Engineer: A phenylalanine sits amid the helical site on our target, a pentapeptide repeat-containing protein from unclassified Okeania.

The target sequence is: MADKSIKSGTSKASNFVTGSVGGNVTASINKLPDSSEPNKPGIKEALTQLQKAIEADSNLTQKYKEKALKQLQSLAEAGKNPQGNQEIAEKAIIFLKGLFTGIPKTAKLIEQWEKLLPAIASFFGFEN

The starting minibinder, of 63 residues, is: MSAEEILELYEEKKNSQDDFLDFMEELMDLGISSRVISLILKMYQGENEKYKEKLEEMLKEEQ

Co-folded model of the target and the binder:
Amino acid sequence: MADKSIKSGTSKASNFVTGSVGGNVTASINKLPDSSEPNKPGIKEALTQLQKAIEADSNLTQKYKEKALKQLQSLAEAGKNPQGNQEIAEKAIIFLKGLFTGIPKTAKLIEQWEKLLPAIASFFGFEN
Amino acid sequence: MSAEEILELYEEKKNSQDDFLDFMEELMDLGISSRVISLILKMYQGENEKYKEKLEEMLKEEQ
Repeated sequence: MADKSIKSGTSKASNFVTGSVGGNVTASINKLPDSSEPNKPGIKEALTQLQKAIEADSNLTQKYKEKALKQLQSLAEAGKNPQGNQEIAEKAIIFLKGLFTGIPKTAKLIEQWEKLLPAIASFFGFEN
Repeated sequence: MSAEEILELYEEKKNSQDDFLDFMEELMDLGISSRVISLILKMYQGENEKYKEKLEEMLKEEQ
């Protein structure tokens, strides 16, 4: 009989939603390229920081965090072909803006969103 | 999908954030362009009548 290692499991520290949307988001982000510009966060770092901000936010309900993470996963998957998936990526960004409507501008999630969005947009080529 | 159909659904769905987000998901699943969806979001966030005419013009251009 091995050990029952884990019964009390619900631990704390669930900064990621493992085994469901959060784990899928992390896996998708990890497939993205590292930054090609050494002084700027690349798309992988930007989406990772955004995932952490969504998961830590206290303004979103759990339902809305799951919706946000679903869109973040879609954005990460679109990043596998950023030139060919611009429309998909833009729609994910628009949906995230809709989810974030009403969150106070002083919230950490909104500060991170506004900081990271330019790098995300640049990666997909939305600067026209 | 016509501008009139989109606007009818928007008026029905704009009344709660849950309904509005479901509406946005539906538009994305239908293949509605990001430009149209962005304008619908701007209507939801503030000025419904100001952007309504822009939406109608944009949908005609994308037909």

How do they meet?

Analyst: Binder helix 2 lays Leu21, Met24, Glu25 and Met28 against that residue, target Phe95, while helix 3 runs past target Glu90, Ile94 and Thr101. Structures and outcomes here are computed, not measured, with each edit's effect inferred from a predicted interface. Residues we number from 63 upward are the target's, and lower ones are the binder's. Each candidate is built on and compared with the template, the best design so far.

Engineer: Summarise the binding consequence of Met24Trp/Gly31Trp/Ser34Lys.

Analyst: Reduced binding is predicted. Both tryptophans reach Ile94, and Lys34 trades the serine's hydrogen bonds for a salt bridge to Glu90. But the binder shifts, and Gln17 loses its hydrogen bonds to the backbone of Gly98 and Leu99. The added bulk may unseat it.

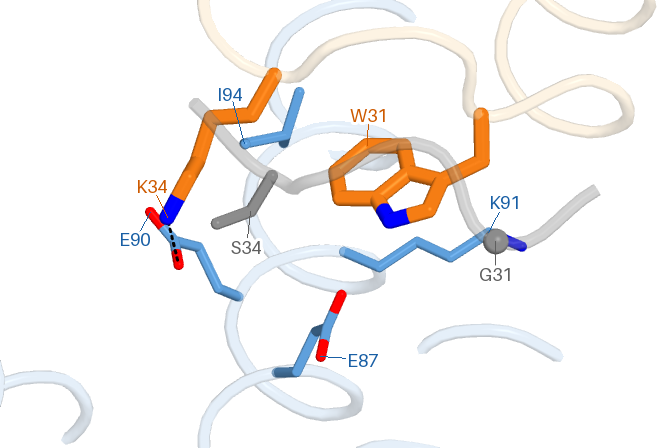
Ser34Lys and Gly31Trp, old side chains gray and new ones orange, with target Glu87, Glu90, Lys91 and Ile94 in blue. Only one of the repeated predictions is pictured each time, with dashes for its possible hydrogen bonds; the discussion ignores those that don't recur across predictions.

Engineer: Does Asp18Asn/Ser34Thr/Leu41Glu undermine what the template does well?

Analyst: Yes, severely, in the prediction, and no reliable binding arrangement emerges. Asp18 had a salt bridge to Lys63, and Leu41 in helix 3 rested on Ile94 and Lys97. Putting a charge against Ile94 is a plausible cost, though the edits aren't separated.

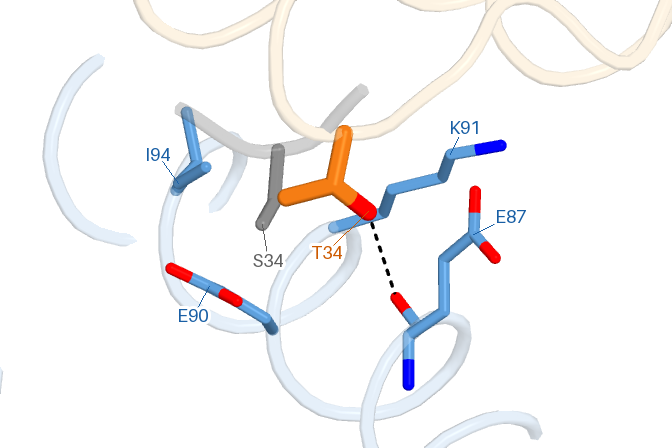
Ser34Thr with target Glu87, Glu90, Lys91 and Ile94.

Engineer: Is Gln17His/Leu21Ile/Ser34Ala an improvement over the template?

Analyst: Yes, a predicted improvement, and it becomes the template. Ile21 keeps the leucine's partners and adds Lys67, perhaps because its branching fits better. His17 stays against Tyr64 without the glutamine's hydrogen bonds. Ala34 gives up the hydroxyl's bonds to Glu87 and Glu90 but retains its backbone bond to Glu87.

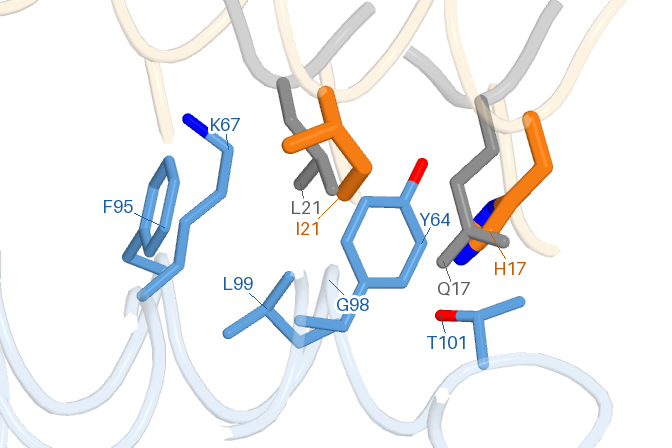
Leu21Ile and Gln17His with target Tyr64, Lys67, Phe95, Gly98 and Leu99.

Engineer: If we make Tyr10Phe/Ile37Leu/Gly46Tyr, do we lose affinity?

Analyst: No, we're predicted to gain it, and all three edits carry forward. In helix 3, Leu37 settles against Lys91 and Ile94, which the isoleucine only grazed. That closer nonpolar fit may be the reason, although positions 10 and 46, away from the interface, could contribute indirectly.

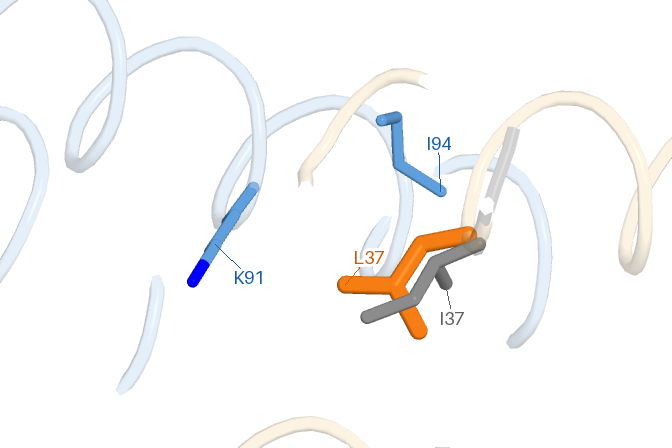
Ile37Leu with target Lys91 and Ile94.

Engineer: Does Met28Arg/Leu37Phe/Ser38Val improve recognition of the target?

Analyst: No, predicted recognition worsens sharply. Positions 28 and 37 both lose Lys91, while Val38 stays on Ile94. Arginine brings positive charge where methionine lay along that lysine, so repulsion is one possibility.

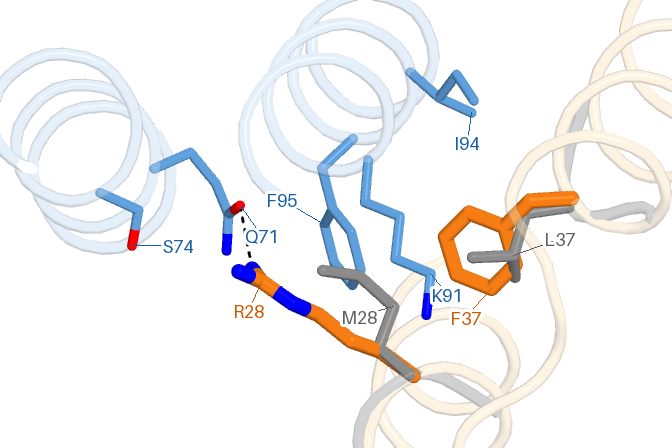
Leu37Phe and Met28Arg with target Gln71, Lys91, Ile94 and Phe95.

Engineer: What does Leu7Ile/Met24Leu/Gln45Glu do to binding?

Analyst: Predicted binding is essentially unaltered, so the template stays. Leu24 only brushes the target where methionine lay against Ile94 and Phe95, and position 7 remains off the interface. Glu45 loses the hydrogen bond to Thr101, but His17 picks one up there, possibly compensating.

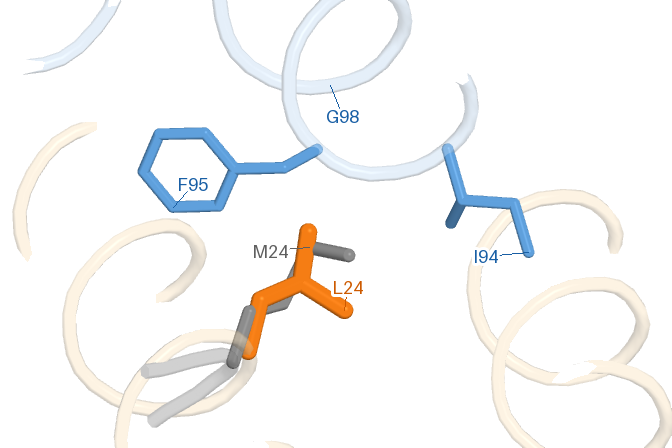
Met24Leu with target Ile94, Phe95 and Gly98.

Engineer: Does Ile21Tyr/Ala34His/Tyr44Gln undermine the template's strengths?

Analyst: Yes, it's expected to undermine them badly. Tyr21 loses Tyr64, His34 loses the backbone bond to Glu87, and Gln44 lets go of Thr101. The rings at 21 and 34 may be too large to seat well, and new salt bridges from Asp22 don't rescue the candidate.

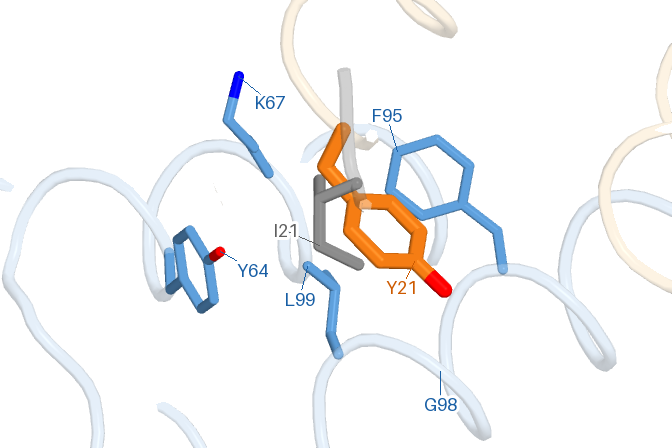
Ile21Tyr with target Tyr64, Lys67, Phe95, Gly98 and Leu99.

Engineer: Is Asp18Tyr/Leu37Asp/Leu41Asp an improvement?

Analyst: No, it's modelled as a long step backward, with the binder's placement uncertain. The edits remove the aspartate that bonded to Tyr64 and the leucines that covered Ile94. Short, charged side chains probably cover that nonpolar surface poorly, since burying them means stripping away their water.

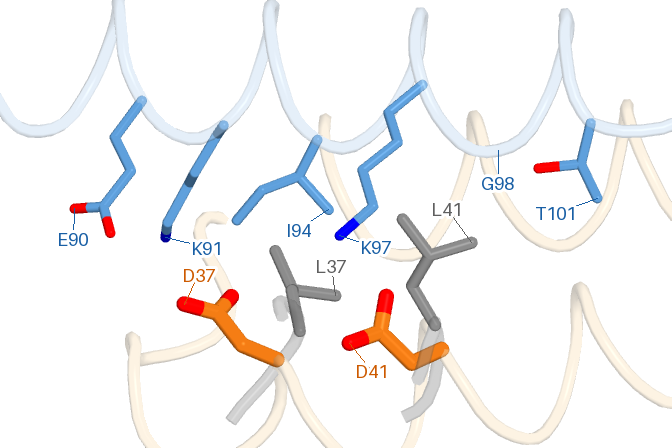
Leu37Asp and Leu41Asp with target Lys91, Ile94 and Lys97.

Engineer: Would His17Gln/Met24Leu/Ala34Ser cost us affinity?

Analyst: No, predicted affinity is about level, and we keep the template. Gln17 bonds to the backbone of Leu99, whereas the template's histidine now bonds to that of Gly98. Ser34 restores the hydroxyl's bonds to Glu87 and Glu90, and Leu24 holds Phe95 but not Ile94. Small gains and losses may cancel.

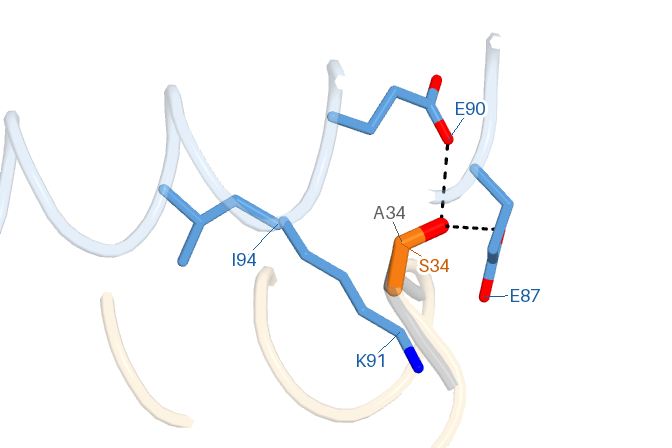
Ala34Ser with target Glu87, Glu90, Lys91 and Ile94.

Engineer: Does His17Gln/Ala34Arg/Ser38Ala confer better recognition?

Analyst: No, modelled recognition worsens. Gln17 loses the histidine's hold on Gly98 and Leu99, while Ala38 still meets Ile94. Arg34 gains a salt bridge to Glu90 but forfeits the backbone bond to Glu87. Lysine and histidine lost that bond too, suggesting this end of helix 3 needs a small residue to approach closely.

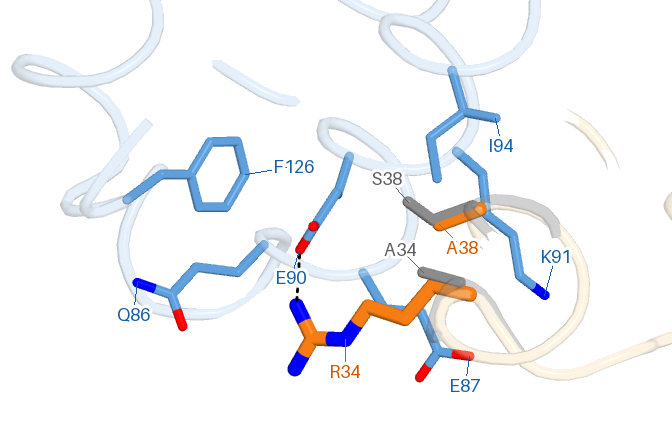
Ala34Arg and Ser38Ala with target Glu87, Glu90, Lys91 and Ile94.

Engineer: Sum up the effect of Asp18Thr/Ile21Leu/Ser33Asn on binding.

Analyst: Greatly reduced binding is predicted. Thr18 drops the hydrogen bond to Tyr64, Leu21 loses Lys67, and His17 comes away from Tyr64 and Leu99. Asn33, in the loop, stays marginal. Although Asp19 takes up Tyr64, this stretch of helix 2 seems to fit less well.

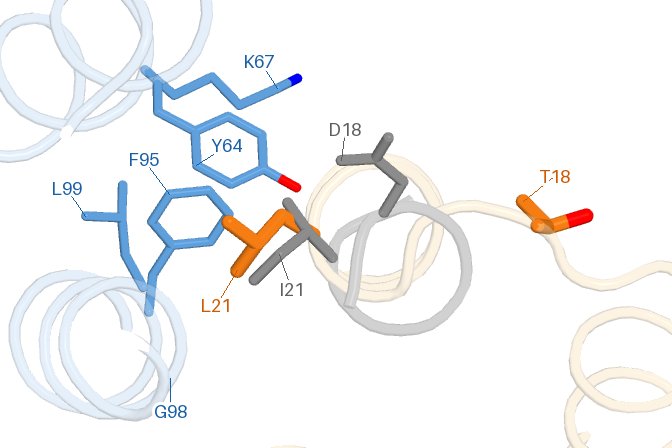
Ile21Leu and Asp18Thr with target Tyr64, Lys67, Phe95 and Leu99.

Engineer: Does Asp22Asn/Ile32Lys/Leu37Phe undermine the template?

Analyst: No, it's predicted to keep pace, without replacing it. Loop position 32 bonds to Lys91 through its backbone, which lysine preserves, and position 22 had little contact to lose. Phe37 holds both Lys91 and Ile94 here, so the ring alone probably doesn't explain the drop seen alongside Arg28 and Val38.

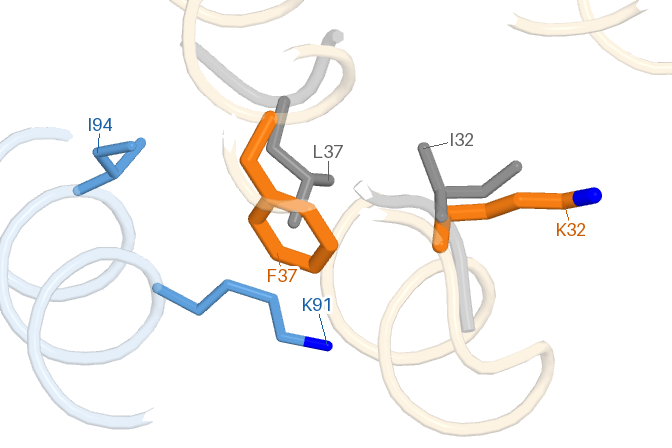
Leu37Phe and Ile32Lys with target Lys91 and Ile94.

Engineer: Does Ile21Pro/Glu25Gln/Met28Ala improve on the template?

Analyst: No, it's a major predicted setback, with no dependable docking. All three original residues lay against Phe95. Proline tends to break helices, glutamine cannot keep Glu25's salt bridge to Lys67, and alanine lacks methionine's reach, so any could contribute.

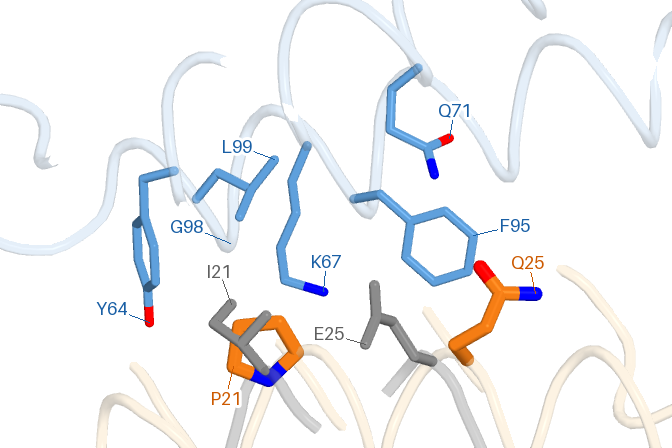
Ile21Pro and Glu25Gln with target Tyr64, Lys67, Gln71 and Phe95.

Engineer: If we make Asp19Lys/Ser38Asp/Asn48Leu, does affinity fall?

Analyst: No, predicted affinity rises, and this candidate becomes the template. Asp38 rests on Ile94 as serine did, Leu48 just reaches Thr101, and Lys19 has no lasting partner. These contacts don't explain the gain, but they show that an acid can be tolerated beside Ile94 at this position.

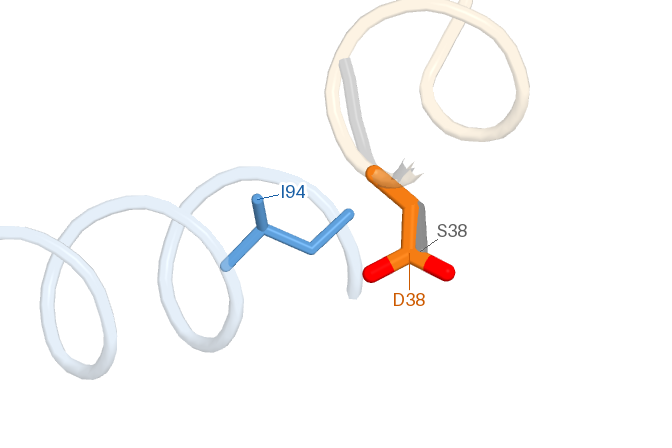
Ser38Asp with target Ile94.

Engineer: Does Asp22Asn/Lys54Glu/Leu55Tyr improve recognition?

Analyst: No, computed recognition declines. Asn22 now skims Lys67, while positions 54 and 55 in helix 3 stay clear of the target. The interface offers no evident cause.

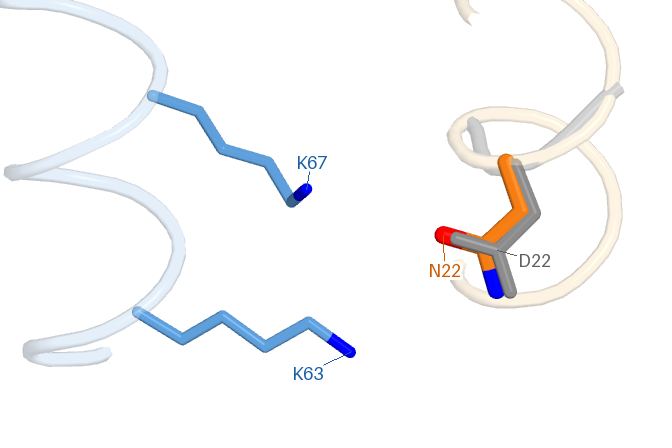
Asp22Asn with target Lys63 and Lys67.

Engineer: Summarise the binding consequence of Lys13Ser/Val36Ile/Gln45Leu.

Analyst: Much weaker binding is expected. Leu45 touches Thr101 but cannot make the glutamine's hydrogen bond, and Ile21 loses Tyr64. With nothing replacing it, that bond may matter, though positions 13 and 36 could act through the binder's fold without touching the target.

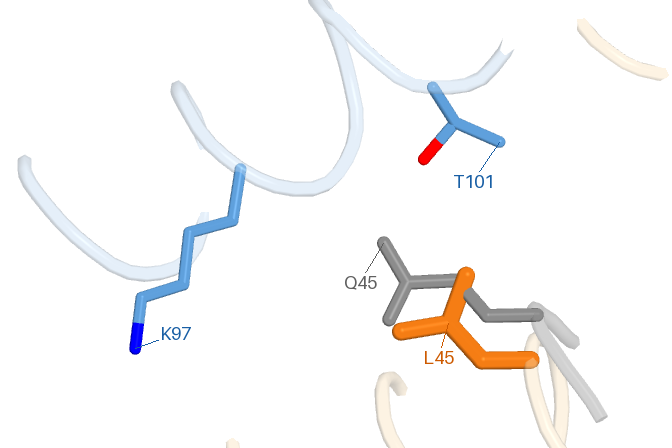
Gln45Leu with target Lys97 and Thr101.

Engineer: Does Ser2Thr/Glu47Gly/Leu55Tyr undermine what the template does well?

Analyst: Yes, the prediction says it does. None of these positions engages the target before or after. Glycine may loosen helix 3, and Tyr55 also appeared in an earlier losing candidate, but neither is isolated.

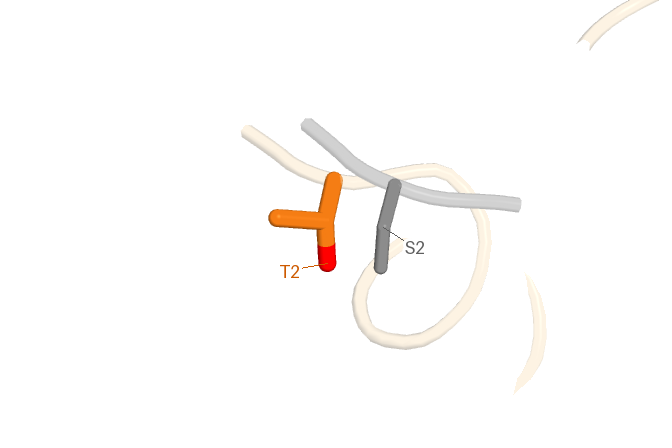
Ser2Thr, with no target residue near enough to draw.

Engineer: Is Ala3Ser/Leu30Asn/Glu57Arg an improvement?

Analyst: No, it's predicted to fall far behind. His17 loses Leu99, yet none of the edited residues holds the target in either form. Perhaps a polar replacement for Leu30, at the end of helix 2, disturbs the binder's own packing.

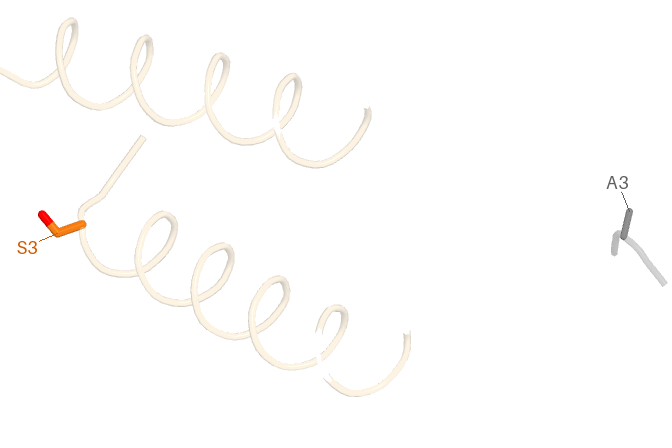
Ala3Ser, with the old binder laid onto the new pose and no target residue near enough to draw.

Engineer: If we make Asn15Asp/Tyr44Arg/Gln45Leu, do we lose affinity?

Analyst: Yes, predicted affinity falls. Arg44 leaves Thr101, Leu45 again swaps a hydrogen bond for simple contact, and Asp15 stays off the interface. A looser hold on that target loop is a plausible cause, along with His17's lost bond to Gly98.

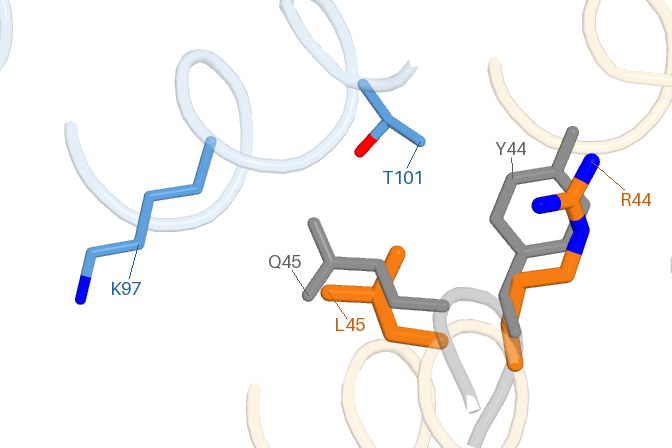
Gln45Leu and Tyr44Arg with target Lys97 and Thr101.

Engineer: Which design comes out best?

Analyst: The one combining Gln17His/Leu21Ile/Ser34Ala, Tyr10Phe/Ile37Leu/Gly46Tyr and Asp19Lys/Ser38Asp/Asn48Leu. It is predicted to be far better than the start, with a confidently modelled interface.

Its sequence is: MSAEEILELFEEKKNSHDKFIDFMEELMDLGISARVLDLILKMYQYELEKYKEKLEEMLKEEQ

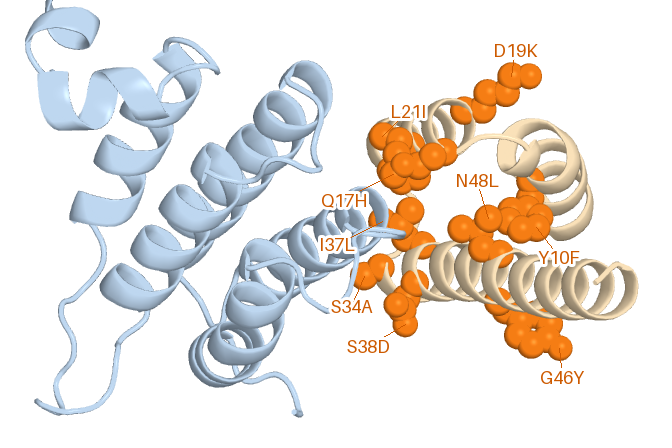
The final complex, target pale blue and binder pale orange, with side chains that differ from the start as orange spheres.

Engineer: What does this target want from a binder?

Analyst: The predictions favor nonpolar cover around target Ile94 and Phe95, supplied by binder Ile21, Met24, Met28, Leu37 and Leu41. Leucine at 24 and phenylalanine at 37 can be tolerated. Around that core, they favor histidine or glutamine at 17 near Gly98 and Leu99, Asp18 bonding to Tyr64, Glu25 pairing with Lys67, and Tyr44 and Gln45 holding Thr101. Alanine or serine at 34 preserves the backbone bond to Glu87, while position 32 bonds to Lys91 with either side chain tried.

They disfavor bulk at 34, tyrosine or proline at 21, arginine or alanine at 28, acids at 37 or 41, and leucine at 45. Extra salt bridges don't guarantee a gain, and edits away from the interface aren't automatically safe. Because the edits came in groups, each single-position preference remains an inference.